Scientist: The target is the H/ACA RNA-protein complex protein Gar1 from Sulfolobaceae: MRSTKTIPIGEFESLVLGDKWLIRADSNFDYAKNDPSGLVLLDKNQRRVAKVLDVLGNVSKPYLLAEPMASIPSGKIFLEIPQRKHSRKNRR

The starting nanobody is: QLQLVESGGGLVQAGGSMRLSCAASGSISDYIMGWHRQAPGKQRELVAAIARDSTIYDDSVKGRFTISRDNTKNTVYLQMNSLKVEDTAVYYCARYALSPSSPDYWGQGTQVTVSS

Predicted complex (target, then binder):
């Protein structure tokens, strides 16, 4: 089992391009150094709701474009960050 | 006041190819850009859109049309191959606002006419 980290990243903004989600990001996540494309978005109950397609906007007003996998969540949306540099001493 | 100017339209025979360009007067790199078209008697419809890297196509053009962008030139392209008479329309370039998410700037359009 690989470990993962979840961070809050924003809330649902609107539908765009028919059925895609635009999410207004409100975290201090460094999008210039960490491209979240392909990563999973979770609702407040840790359920998978979407996959990040792209990052838009500028550093002061970033947005995520996402492909939905479930119903539009109310409230905070979280980004699941896989920890591929897993600890070699992984003791829970 | 962003301006979008389309070019490259004209008359082409069915089965032919054409490349449309959309030159923007300012930066487009942070935005979704789209090509829409309006055939006579029909409503304007999305043909293709491009985010930073992701692309989305209407089913009627998948495999035949390719949207691309060159952010250093503030330009969006639509490569149209295997053209059909039903592709005849005025093609419009659009930039999408991010909040609210909808087209907020449109070009004047370029006519594409596909003859049989």
């Amino acid at each position: 089992m690989r470990s993962t980290k979840t961070i809050p990243i924003g809330e649902f903004e609107s539908l765009v391009l028919g059925d895609k989600w635009l999410i207004r990001a409100d975290s201090n996540f460094d999008y210039a150094k960490n491209d979240p494309s392909g990563l999973v978005l979770l609702d407040k109950n840790q359920r998978r709701v979407a996959k990040v397609l792209d990052v838009l906007g500028n550093v002061s007003k970033p947005y995520l474009l996402a492909e939905p996998m479930a119903s539009i969540p109310s409230g905070k949306i979280f980004l699941e960050i896989p920890q591929r540099k897993h600890s070699r001493k992984n003791r829970r | 006041q962003l301006q979008l100017v389309e070019s490259g339209g004209g008359l082409v025979q069915a089965g032919g190819s054409m490349r449309l360009s959309c030159a923007a007067s300012g930066s487009i790199s942070d935005y979704i850009m789209g090509w829409h078209r309006q055939a006579p008697g029909k409503q304007r419809e999305l043909v293709a859109a491009i985010a930073r890297d992701s692309t989305i196509y209407d089913d009627s053009v998948k495999g035949r049309f390719t949207i691309s962008r060159d952010n250093t030139k503030n330009t969006v392209y639509l490569q149209m191959n295997s053209l059909k008479v039903e592709d005849t329309a005025v093609y419009y370039c659009a930039r999408y606002a991010l909040s609210p998410s909808s087209p907020d700037y449109w070009g004047q359009g370029t006519q594409v006419t596909v003859s049989s």

Colleague: All structures and effects on binding here are predictions, not measurements.

Scientist: Numbering each chain sequentially, what does Asp30Asn do in the binder's CDR1?

Colleague: It is predicted to be harmless, without helping. Both residues rest against target Gly57 and make a backbone-to-backbone hydrogen bond with it. Asparagine adds a side-chain hydrogen bond there to no evident benefit, so Asp30 stays.

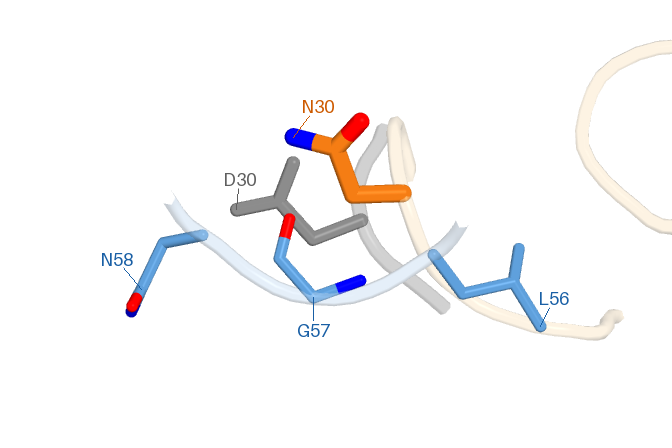
Asp30Asn near target Leu56, Gly57 and Asn58, with the old side chain gray, the new one orange and target residues blue. Dashes in these pictures mark polar contacts in a single prediction; some don't hold up in repeat predictions, and the text doesn't count them.

Scientist: And Ala51Leu, in CDR2?

Colleague: That is predicted to diminish binding sharply. The alanine sits against target Asp54 and Leu56, whereas the mutant cannot be placed reliably on Gar1. There may be room for only a methyl group.

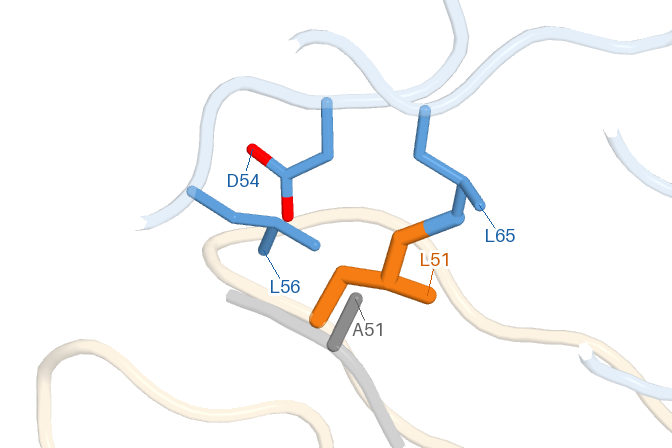
Ala51Leu beside target Asp54, Leu56 and Leu65.

Scientist: What about Ser54Tyr in the same loop?

Colleague: It is predicted to boost binding greatly, and this mutant becomes the parent sequence. Serine's side chain hydrogen-bonds to target Asp54 and the Leu53 backbone. Tyrosine gives up those bonds, keeps the backbone bond to Asp54, and lies against target Lys20, Leu53, Asp54 and Leu65, while binder Ile56 leaves Lys20. Broader packing may outweigh the lost bonds.

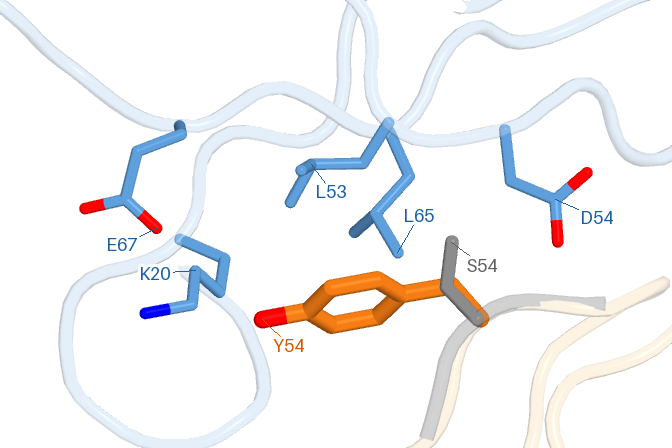
Ser54Tyr among target Lys20, Leu53, Asp54, Leu65 and Glu67.

Scientist: How does Tyr31Leu/Ala51Trp compare with that?

Colleague: The pair is computed to be highly unfavorable. In the parent sequence, Tyr31 of CDR1 only grazes target Leu56; the mutant has no dependable docked structure. Crowding at position 51 is plausible, though the changes aren't separated.

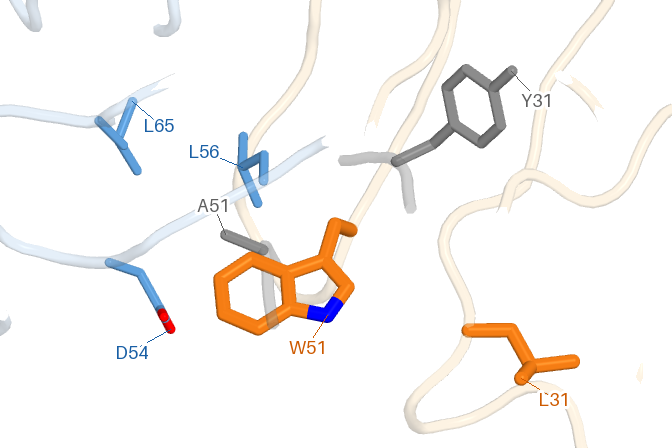
Tyr31Leu/Ala51Trp with target Asp54, Leu56 and Leu65.

Scientist: What happens with Asp30Gly/Ile32Leu in CDR1?

Colleague: Together they are predicted to be helpful, and both join Tyr54 in the parent sequence. Glycine keeps only the backbone bond to target Gly57. Leucine retains the nonpolar contacts with target Val16 and Leu17 but loses Leu56. Binder Leu46 meets target Leu17 and Pro100 reaches target Glu13, while binder Tyr54, Ser99 and Ser101 lose their Leu65 contact, Glu13 hydrogen bond and Val16 contact, respectively. Neither change can be credited alone.

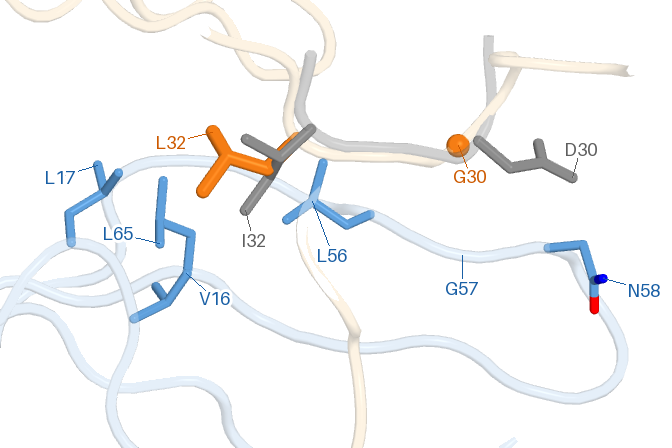
Asp30Gly/Ile32Leu near target Val16, Leu17, Leu56 and Gly57.

Scientist: And Arg52Lys, in CDR2?

Colleague: It is computed to be neutral, so arginine stays. Arginine forms salt bridges with target Asp35 and Asp54, hydrogen-bonds to Ser37 and touches Val55. Lysine preserves just the backbone bond to Asp54. The contacts don't explain this tolerance, though the retained positive charge may matter.

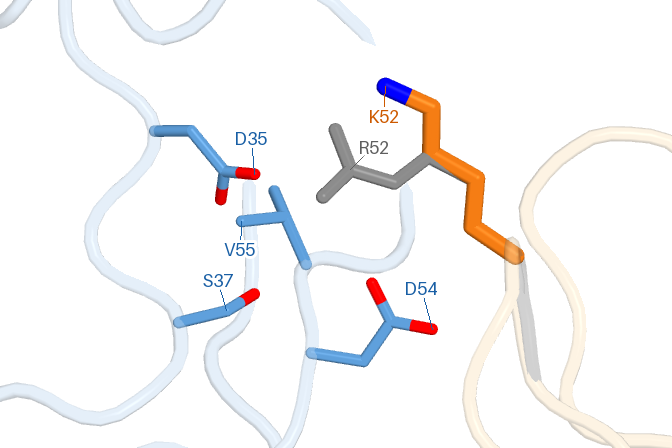
Arg52Lys with target Asp35, Ser37, Asp54 and Val55.

Scientist: What of Gly30Ala/Tyr54Val?

Colleague: That mutant is predicted to be harmless, but isn't kept. Alanine holds the backbone bond to target Gly57 and adds packing there. Valine does what tyrosine now does, touching target Leu53 and Asp54 and bonding to the latter through its backbone.

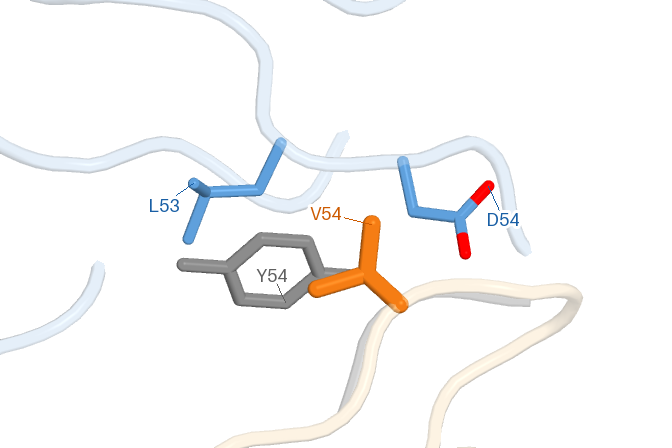
Tyr54Val beside target Leu53 and Asp54.

Scientist: How about Ala51Phe/Leu98Phe, spanning CDR2 and CDR3?

Colleague: It is predicted to be very harmful. Binder Leu98 normally nestles against target Leu22, Leu56 and Tyr63, but no convincing complex emerges for the mutant. Bulk at position 51 could account for that, leaving the effect of Phe98 unknown.

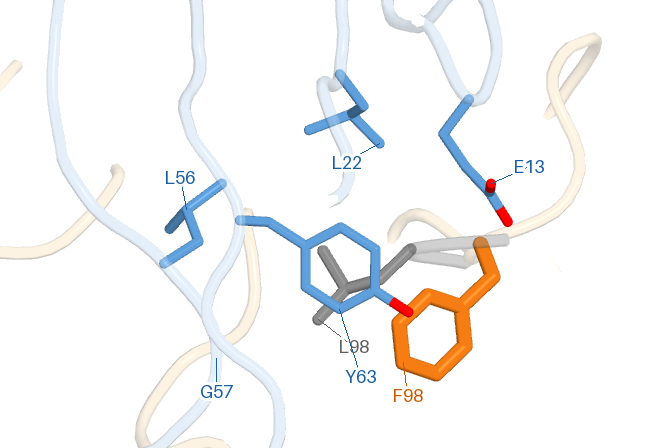
Leu98Phe, overlaid on the parent sequence's pose, near target Glu13, Leu22, Leu56 and Tyr63.

Scientist: And Tyr54Asp?

Colleague: Predicted binding is about unchanged, and tyrosine stays. Despite its charge, aspartate keeps the packing against target Leu53 and Asp54 and the backbone bond. So the ring seems dispensable in this parent sequence. Tyrosine, valine and aspartate all pack against Leu53, which serine only hydrogen-bonds to, but that may not fully explain the earlier gain.

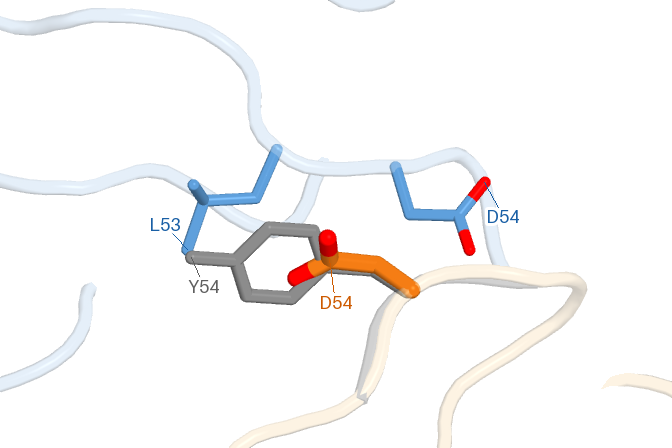
Binder Tyr54Asp beside target Leu53 and Asp54.

Scientist: What does Gly30Phe do?

Colleague: It is predicted to diminish binding. The backbone bond survives and the ring reaches target Gly57 and Asn58, but binder Leu32, Leu46 and Pro100 lose touch with target Val16, Leu17 and Glu13, respectively. The earlier contacts of binder Tyr54, Ser99 and Ser101 return, suggesting that bulk here shifts how the nanobody sits.

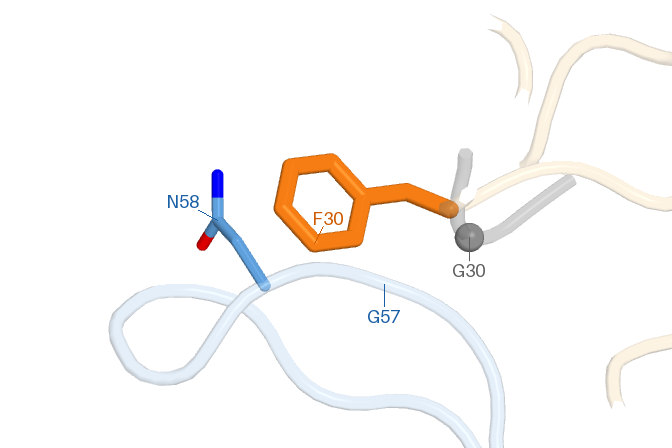
Gly30Phe next to target Gly57 and Asn58.

Scientist: And Leu32Phe/Tyr96Phe, in CDR1 and CDR3?

Colleague: This combination is computed to be unfavorable. Both original residues cover target Val16 and Leu17. Phe32 keeps Leu17 but trades Val16 for Leu56 and Leu65, while Phe96 merely brushes Leu17. Binder Leu98 also leaves target Leu22. Poorer coverage of this hydrophobic surface may be the cost.

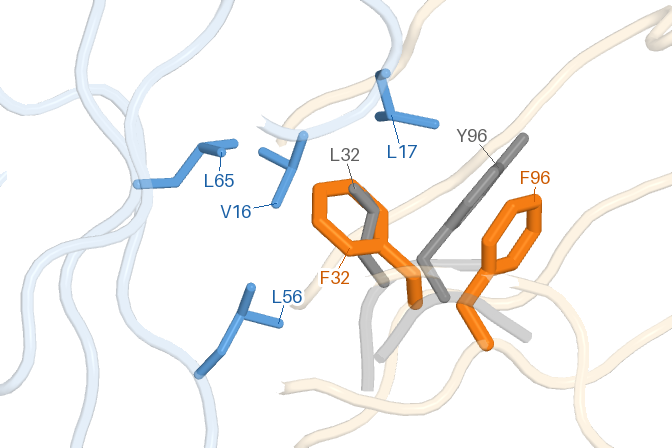
Leu32Phe/Tyr96Phe among target Val16, Leu17, Leu56 and Leu65.

Scientist: What about Arg52Asp?

Colleague: It is predicted to diminish binding severely. Arginine's salt bridges and hydrogen bonds vanish, and the nanobody docks differently, with the aspartate just skimming target Leu17. Since lysine is tolerated, repulsion from target Asp35 and Asp54 is a reasonable inference.

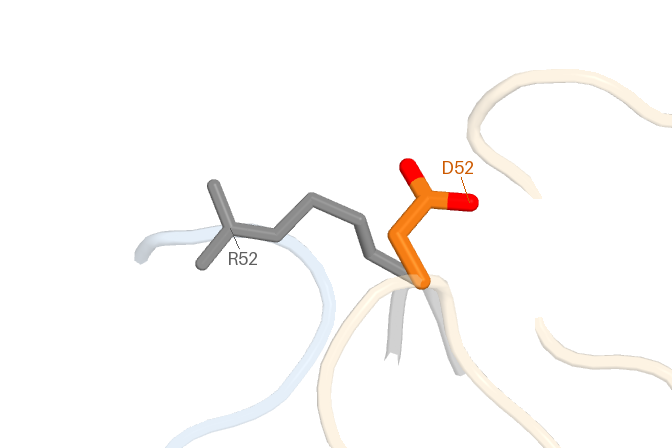
Arg52Asp, with the parent sequence's structure overlaid on the mutant's pose.

Scientist: How does Ser99Arg fare in CDR3?

Colleague: It is computed to make little difference, so serine stays. Arginine keeps the contact with target Glu13 and adds Tyr63, and binder Pro100 gains target Ser14. Extra contacts need not improve a design.

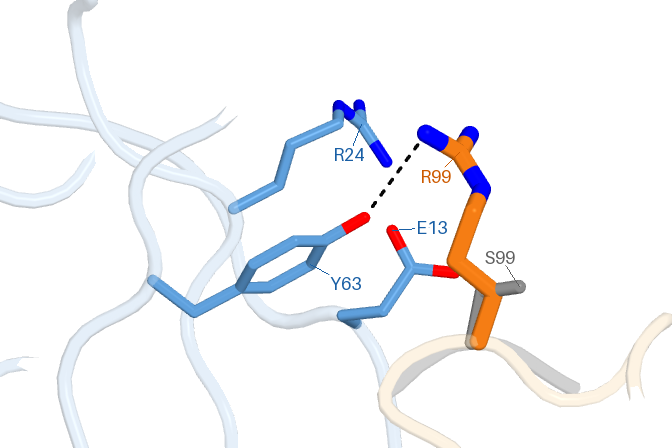
Ser99Arg near target Glu13, Arg24 and Tyr63.

Scientist: And Ala51Val?

Colleague: That is computed to be strongly unfavorable. Valine still touches target Asp54 and Leu56, but binder Leu32 loses target Val16, and binder Leu46 and Ala49 lose Leu17. Binder Asp53 also nears the like-charged target Asp35. Even modest extra bulk seems to lever the interface out of place.

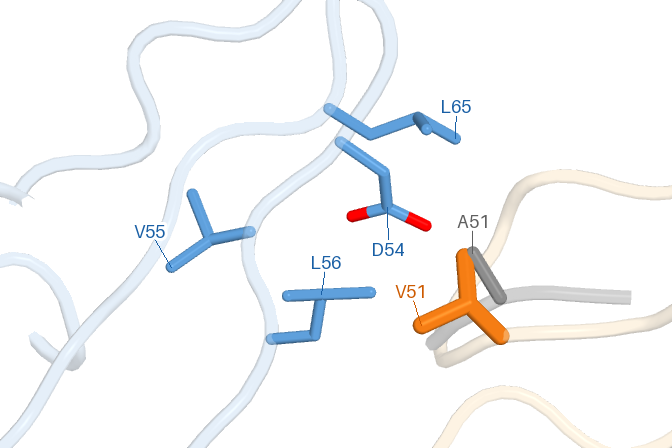
Ala51Val beside target Asp54, Val55, Leu56 and Leu65.

Scientist: What comes of Gly30Ile/Arg52Lys?

Colleague: The pair is predicted to be harmful. Both backbone bonds persist and isoleucine adds packing against target Gly57, but lysine lacks arginine's side-chain interactions. Contacts elsewhere shift as with Gly30Phe. Because Arg52Lys alone is neutral, isoleucine is the likelier cause.

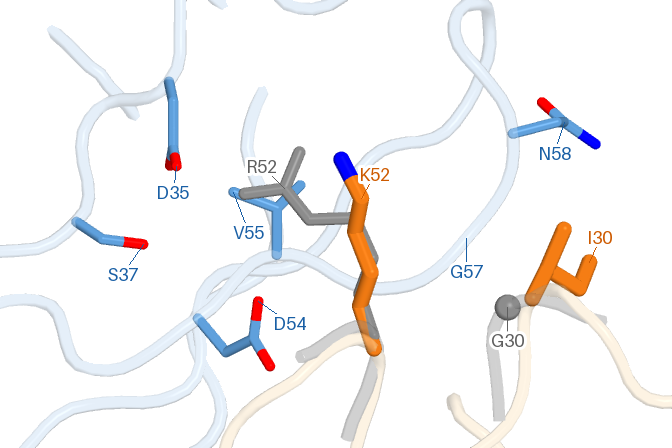
Gly30Ile/Arg52Lys with target Asp35, Ser37, Asp54 and Gly57.

Scientist: And Ala49Leu/Tyr96Ile, in CDR2 and CDR3?

Colleague: Together they are predicted to diminish binding greatly. Leu49 touches target Leu17 as alanine does, but binder Leu46 loses that contact. Ile96 hardly reaches target Val16, whereas tyrosine covers both Val16 and Leu17. Either change could be responsible.

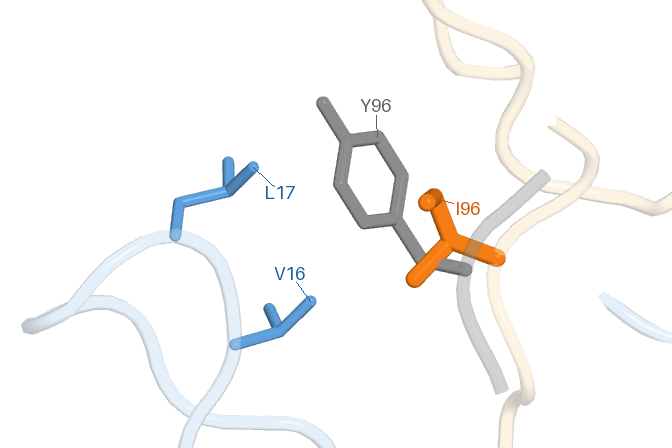
Tyr96Ile near target Val16 and Leu17.

Scientist: What about Ala49Tyr by itself?

Colleague: It is predicted to be very harmful. Tyrosine still meets target Leu17, and binder Ile56 gains that contact, but Leu46 loses it, and binder Leu32 and Tyr96 both come off target Val16. The ring probably keeps its neighbors from settling onto this patch.

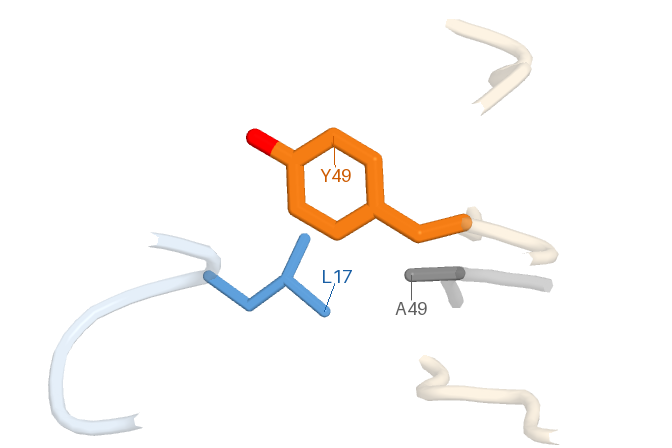
Ala49Tyr beside target Leu17.

Scientist: And Gly30Met?

Colleague: The change is computed to be unfavorable. Methionine keeps the backbone bond and stretches along target Val55, Leu56 and Gly57, yet binder Leu46 and Pro100 lose target Leu17 and Glu13. The same earlier contacts return as with Gly30Phe, again suggesting a shifted fit.

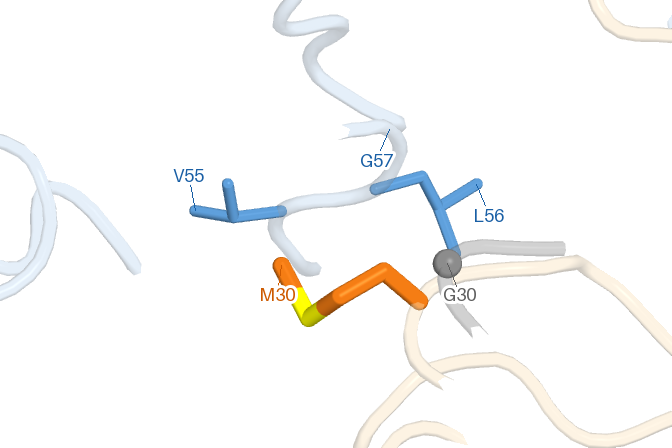
Gly30Met along target Val55, Leu56 and Gly57.

Scientist: Which design comes out best overall?

Colleague: Asp30Gly/Ile32Leu/Ser54Tyr, which is predicted to boost binding greatly over the start and has a confidently modelled interface: QLQLVESGGGLVQAGGSMRLSCAASGSISGYLMGWHRQAPGKQRELVAAIARDYTIYDDSVKGRFTISRDNTKNTVYLQMNSLKVEDTAVYYCARYALSPSSPDYWGQGTQVTVSS

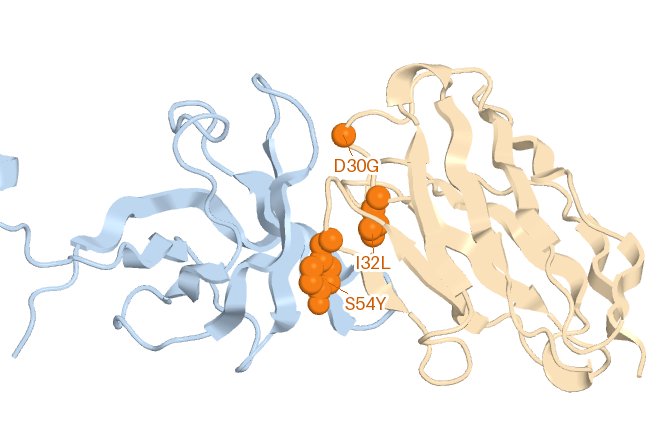
The final complex, with the target pale blue, the binder pale orange and the side chains changed by Asp30Gly/Ile32Leu/Ser54Tyr as orange spheres.

Scientist: So what does Gar1 want from a binder?

Colleague: The predictions favor nonpolar cover for target Val16 and Leu17 from binder Leu32 and Tyr96, with Ala49 and framework Leu46 also on Leu17, and binder Leu98 against target Leu22, Leu56 and Tyr63. Backbone hydrogen bonds tie binder positions 52 to 54 to target Asp54, and position 30 to target Gly57.

They also favor a positive side chain at binder position 52, near the target's aspartates, and one at 54 that packs against target Leu53, whether aromatic or not. Position 99 accepts serine or arginine. Elsewhere small residues fare best: alanine at 49 and 51, and glycine or alanine at 30. They argue against bulky hydrophobic residues at 30, a negative charge at 52, and enlarging either Ala49 or Ala51.